Tuning a minibinder against an Actinotalea SLH protein

The starting design is a 63-residue helical minibinder that rests its second helix, the following loop and part of its third helix against an SLH domain-containing protein from Actinotalea.

Target: MDLTAPARPPAARTGLVDVPPGHRFAPEIAWLARLGLLDVRPDRTFGPLQPVERAELARALFRYAGADDVAAPSLGMVADDVSAAHPFAQEIGWAVRHRLVLVHADGSFRPSRPARRQELVLALHRAIGSPAPAGRAPFHDVQDWHPSVEAIAWAAGAGVVRGMPDGTFRPSQPVTRQALAVLLRRFDELA

Starting design: MSEKFKELAREYKKLKKKYGANVKIEDFYKAFNKVRKKKGIDLLFDDDKEFIEFLKKFKKSLE

The two are predicted to dock like this:
């Protein structure tokens, strides 16, 4: 017992065991969890460093948009590896139809593959109408010919992404659940 | 769909004819980006290997 010890900070308002109030990104994570954009595990952990799967990204964007895509009983347009029986078939179909999350050239969606940082910023860029970036992408690992260069440059100029301390963007690195919360929160605040 | 990819295959063939062995991966991406925006092609490649293999398949289909 210790009457002089500082009070332990209360748990986050969402009840997330692994996201205490002092967590650097607790506000963004709490916001994302309150909106139900990513599922919380049964043991009430959030998994801040866990990669977001491509299907989960599609579902997060679907929910964020408030989409109601009842007109998408699959007319066969999900993907070769995503049947109408897939739990997220509706959300994936919506994301593909709106050109936010792309299919691979071989016809697969790869729903369980981790989403990559370039895929997230491309989705956000398209969601806001693909505005022209204010300047070049300010990252050493993003060449002018990179397929997502406009989205990456826009995201940097808009303050959605800040890059790594070493001056890189890391376009092929998996998006973590906390990174999704942070970037999507910043995107949401552009209004 | 096949019409969208025919223009891409023509660009691949044009680059190979112009540069031969000196063609660089950046030249293929520049051509792809131009055609992708023009024709509305929304395809994802996980790496350069997948991208090049995709382009090779369409070059073969033109022969």
């Amino acid at each position: 017992m210790d009457l002089t010890a500082p009070a332990r900070p209360p748990a986050a308002r969402t009840g997330l065991v692994d996201v205490p109030p002092g967590h650097r990104f607790a506000p963004e994570i709490a916001w994302l969890a309150r909106l139900g954009l990513l599922d919380v595990r049964p043991d009430r952990t959030f998994g801040p460093l866990q990669p977001v799967e491509r299907a989960e990204l599609a579902r997060a964007l679907f929910r964020y948009a408030g989409a109601d895509d009842v007109a998408a009983p699959s007319l066969g347009m999900v993907a070769d590896d995503v049947s109408a029986a897939h739990p997220f078939a509706q959300e994936i179909g919506w994301a593909v139809r709106h050109r936010l999350v792309l299919v691979h050239a071989d016809g697969s969606f790869r729903p369980s593959r981790p989403a990559r940082r370039q895929e997230l910023v491309l989705a956000l860029h398209r969601a806001i109408g693909s505005p022209a970036p204010a300047g070049r992408a300010p990252f050493h690992d993003v060449q002018d010919w990179h397929p997502s260069v406009e989205a990456i440059a826009w995201a940097a100029g808009a303050g959605v992404v800040r890059g790594m301390p070493d001056g890189t963007f890391r376009p092929s690195q998996p998006v973590t659940r906390q990174a999704l919360a942070v970037l999507l929160r910043r995107f949401d605040e552009l209004a | 769909m096949s019409e969208k990819f025919k223009e891409l295959a023509r660009e691949y063939k044009k680059l190979k004819k112009k540069y031969g062995a000196n063609v660089k991966i950046e030249d293929f991406y520049k051509a792809f980006n131009k055609v992708r925006k023009k024709k509305g092609i929304d395809l994802l490649f996980d790496d350069d290997k997948e991208f090049i293999e995709f382009l090779k398949k369409f070059k073969k289909s033109l022969e």

The binder's second helix gathers around the target's Trp145 and Pro147. Its loop runs along target residues 102 to 105, while binder Asp42, Asp46 and Glu50 face target arginines. All structures and changes in binding here are computed, not measured. Each variant is compared with the template, the best design so far, and mutations always refer to the binder.

Is S2E+F28L predicted to bind better than the template, worse, or the same?

Result: Better. Neither position holds a steady contact with the target before or after, so the contacts don't explain the gain. Both mutations enter the template.

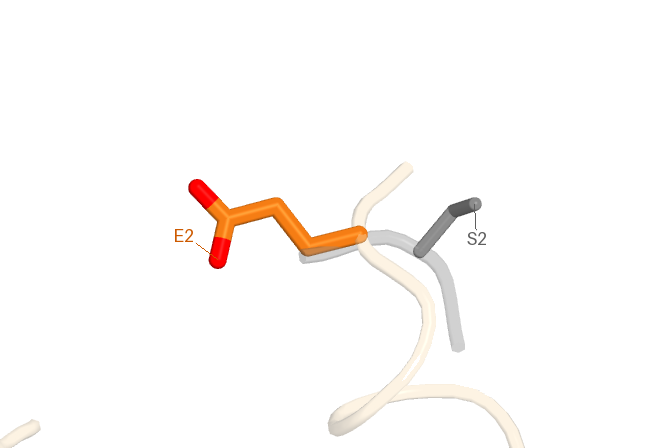
S2E, with no target residue near enough to draw; close-ups show old side chains in gray, new ones in orange and target residues in blue. Dashes in these pictures mark polar contacts in a single prediction; only those that persist from model to model count as bonds in the text.

Does L44D+D46A make the binder stickier?

Result: No, less sticky in the model. Leu44 hydrogen-bonds backbone to backbone with target Val103 and Ala105, and Asp46 forms salt bridges with target Arg110 and Arg113. The variant loses these and sits differently: Asp44 hydrogen-bonds to target Gln118 but lies near the like-charged Glu119, and Ala46 rests against target Arg99. The original loop seems to set the binder's position.

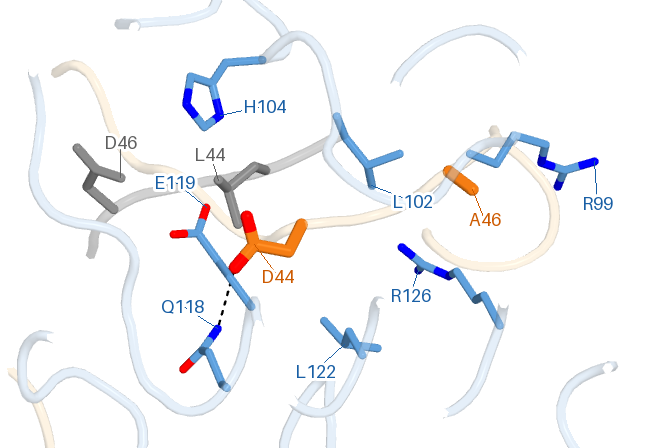
L44D+D46A, with target Arg99, His104, Gln118, Glu119 and Arg126.

What does D42E+D46I do to complex formation?

Result: It is predicted to be strongly disfavoured, with no reliable placement of the binder. Asp42 normally bridges target Arg99 and Arg126. Glutamate keeps that charge at a longer reach, while isoleucine removes the charge at 46 entirely. Either could be responsible.

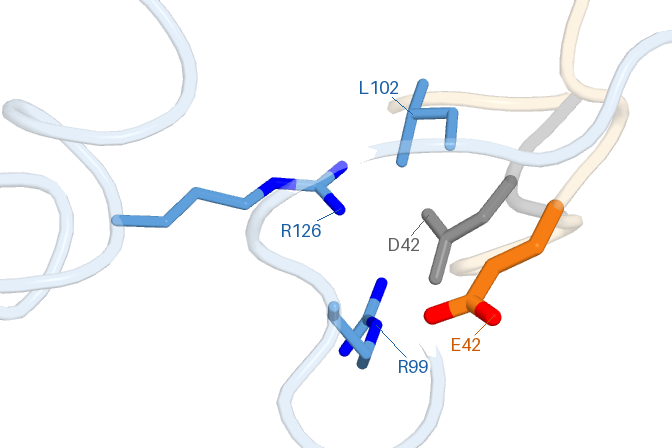
D42E, laid onto the template's pose, with target Arg99, Leu102 and Arg126.

Would L44K+E50K compromise the binder's hold?

Result: Yes, severely, the prediction says, and no convincing complex emerges. Leu44 lies against target His104 and Glu119, and Glu50 pairs with target Arg110. Two lysines on this arginine-rich surface plausibly turn attraction into repulsion.

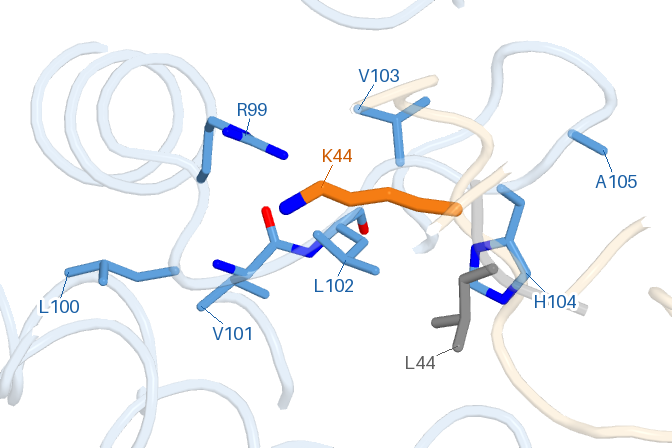
L44K, laid onto the template's pose, with target residues 99 to 105.

Does V23K+L28F bind more tightly or more loosely than the template?

Result: Far more loosely, by prediction, with no dependable pose. Neither template residue steadily touches the target, leaving the contacts no help. Since the starting design docks with Phe28, suspicion leans toward Lys23, though it is never tested alone.

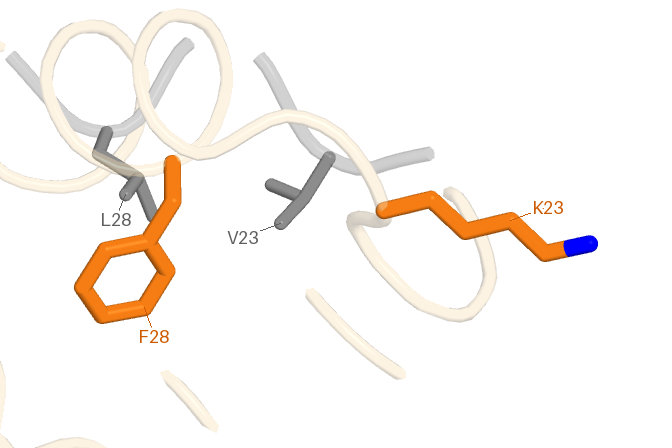
V23K+L28F, laid onto the template's pose, with no target residue within drawing range.

Is F58L+S61E better, worse, or the same for binding?

Result: Better, as computed. Both positions sit in the third helix and make no lasting target contact in either version, so any benefit is presumably indirect. Both mutations are kept.

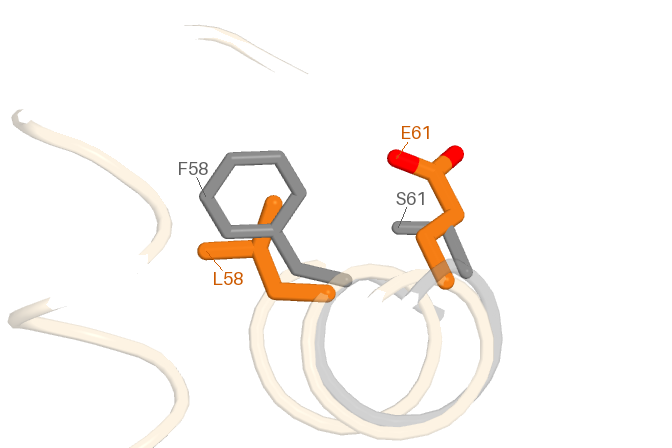
F58L+S61E, with no target residue close enough to show.

Is the binder stickier with N33K+D42N?

Result: No, it is predicted to be much less sticky, and its placement becomes uncertain. Asn33 hydrogen-bonds to the backbone of target Trp145, a job that long, flexible lysine may do poorly. Asparagine at 42 keeps aspartate's shape but lacks the charge that attracts target Arg99 and Arg126.

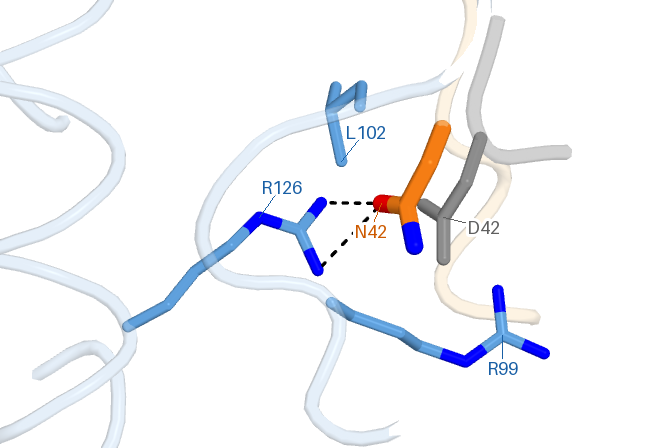
D42N, with target Arg99, Leu102 and Arg126.

How does E26W+E50Q affect complex formation?

Result: The model strongly disfavours it and settles on no trustworthy arrangement. Glu26 leans on target Trp145, where a bulky tryptophan may not fit. Neutral glutamine at 50 cannot replace the salt bridge to target Arg110. The two effects can't be separated.

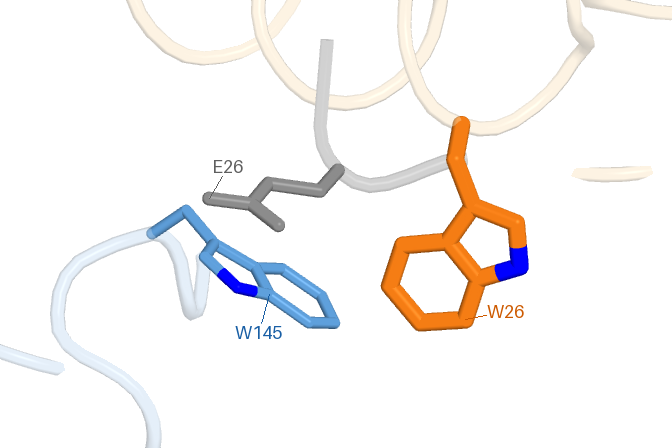
E26W, laid onto the template's pose, with target Trp145.

Is Y29W+N33D likely to compromise the hold?

Result: Unlikely; the predicted hold stays about the same. Trp29 covers target Trp145 and Pro147 as tyrosine does. Asp33 still touches Trp145 but gives up the backbone hydrogen bond and sits near the target's negative Glu150. Meanwhile binder Arg36 moves away from target Arg126 and pairs with Glu150. Gains and losses may cancel, and the template is unchanged.

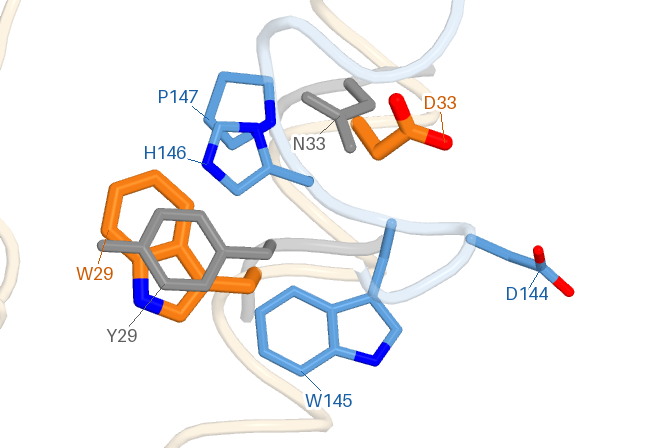
Y29W+N33D, with target Asp144, Trp145, His146 and Pro147.

Does E26P+D42F bind more tightly or more loosely?

Result: More loosely, in the prediction. Pro26 still meets target Trp145, though proline can strain a helix. Phe42 lies against target Arg99 and Arg126 without aspartate's salt bridges. Binder Arg36 no longer sits close to Arg126, but that relief apparently isn't enough.

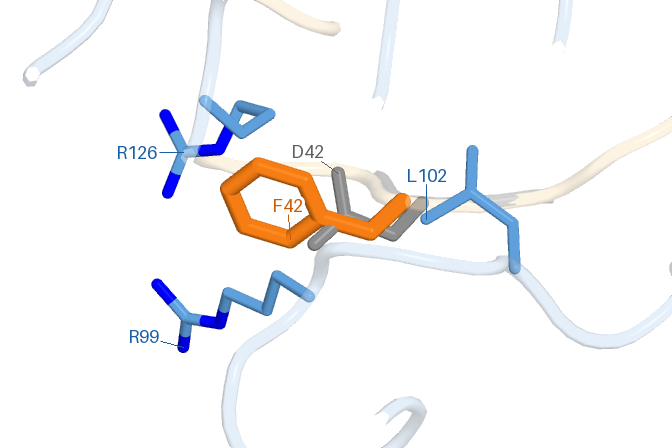
D42F, with target Arg99, Leu102 and Arg126.

Does R36G+E50L come out better, worse, or the same?

Result: Predicted binding is far worse, with no credible docking. Arg36 touches target Pro147 and hydrogen-bonds to its backbone. Glycine removes that side chain and tends to loosen helices, while leucine at 50 leaves target Arg110 without its partner.

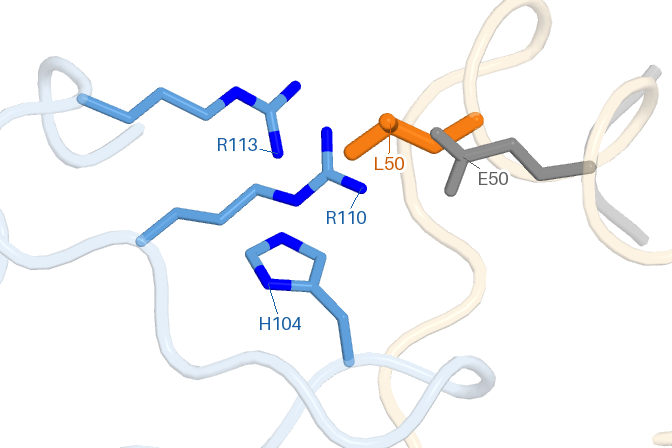
E50L, with target His104, Arg110 and Arg113.

Does Y29W+F32Y make the binder stickier?

Result: Yes, it is modelled as stickier. Trp29 meets the same target Trp145 and Pro147 as tyrosine, perhaps covering them more fully with its larger ring system. Position 32 has no steady target contact either way. Tryptophan brought no net gain alongside N33D, so it can't take sole credit. Both mutations join the template.

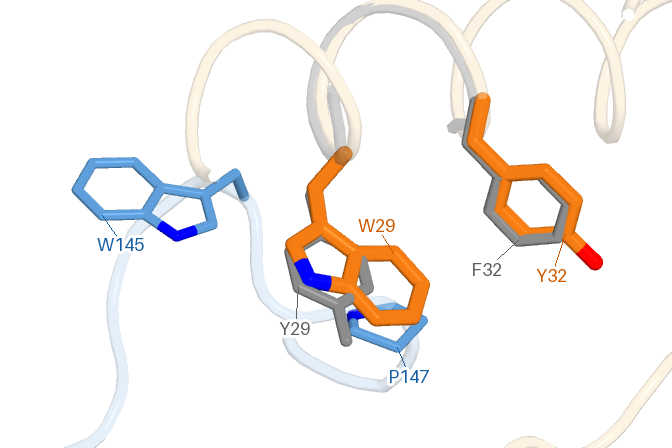
Y29W+F32Y, with target Trp145 and Pro147.

What is the effect of W29Y+R36F on complex formation?

Result: It is predicted to be heavily disfavoured. Tyr29 keeps the contacts with target Trp145 and Pro147, but Phe36 loses arginine's hydrogen bond to Pro147 and finds no steady partner. Binder Asp46 also packs less against target His104. Tyrosine serves in earlier templates, which points toward position 36 without proving it.

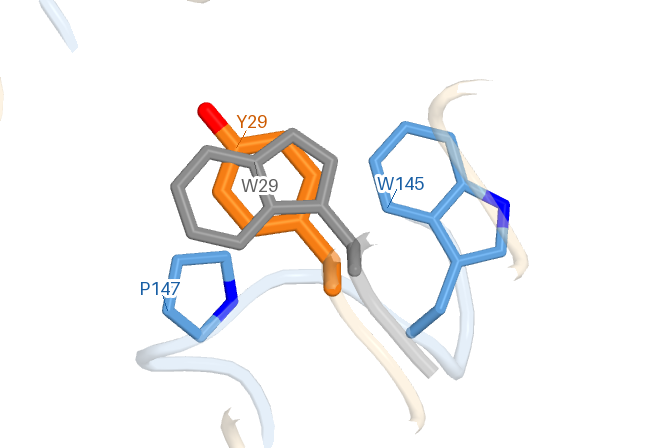
W29Y, with target Trp145 and Pro147.

Would E26R+L43F compromise the hold?

Result: Yes, a large loss is expected, and the model cannot place the binder with confidence. Arginine reverses the charge at 26, beside target Trp145. Leu43 nestles against target Ala105, where a rigid phenylalanine ring might crowd the loop.

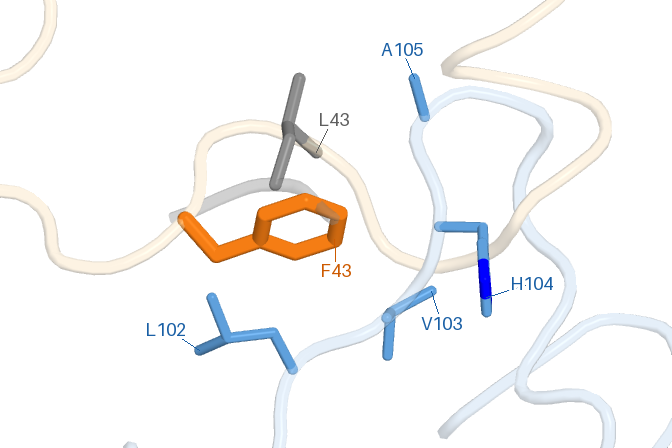
L43F, laid onto the template's pose, with target Leu102, Val103, His104 and Ala105.

Is N33L+D46L a tighter or looser binder than the template?

Result: Much looser by prediction, with no clear bound pose. Leucine's side chain can supply neither Asn33's hydrogen bond to target Trp145 nor Asp46's polar links to target His104, Arg110 and Arg113. Similar size seems a poor substitute for polarity here.

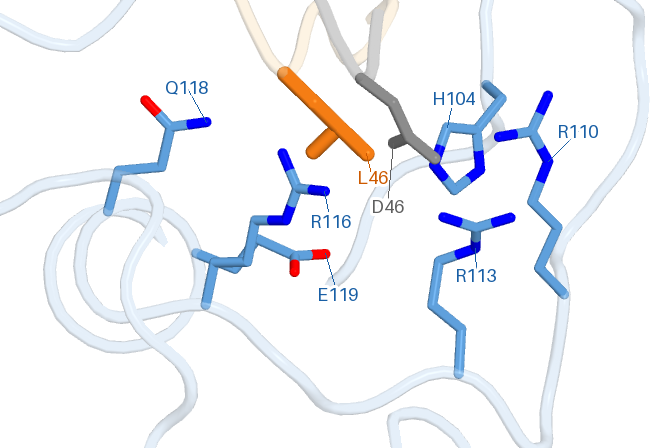
D46L, with target His104, Arg110, Arg113 and Arg116.

The best design is S2E+F28L+Y29W+F32Y+F58L+S61E. It is predicted to bind far better than the start, through a confidently modelled interface. Of its mutated positions, only 29 steadily touches the target.

Final design: MEEKFKELAREYKKLKKKYGANVKIEDLWKAYNKVRKKKGIDLLFDDDKEFIEFLKKLKKELE

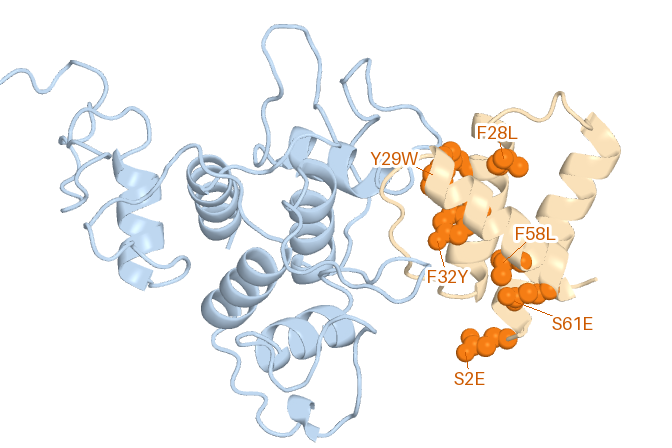
The final complex, with the target in pale blue, the binder in pale orange and side chains that differ from the start as orange spheres.

Mutations came in pairs, so single-position lessons remain inferences. The predictions favor acidic binder residues facing the target's arginines: Asp42 for Arg99 and Arg126, Asp46 for Arg110 and Arg113, and Glu50 for Arg110. Between them, they favor a hydrophobic Leu43, Leu44 and Phe45 loop, its backbone paired with target Val103 and Ala105.

Around target Trp145 and Pro147, the favored binder has an aromatic at 29, Glu26 alongside, and Asn33 and Arg36 hydrogen-bonding to the backbone, with Lys37 pairing with target Glu150. Avoid neutralizing or reversing the loop's and third helix's acidic anchors, lengthening Asp42, putting a charge at 44, or removing Arg36: every variant that does so is predicted to bind worse.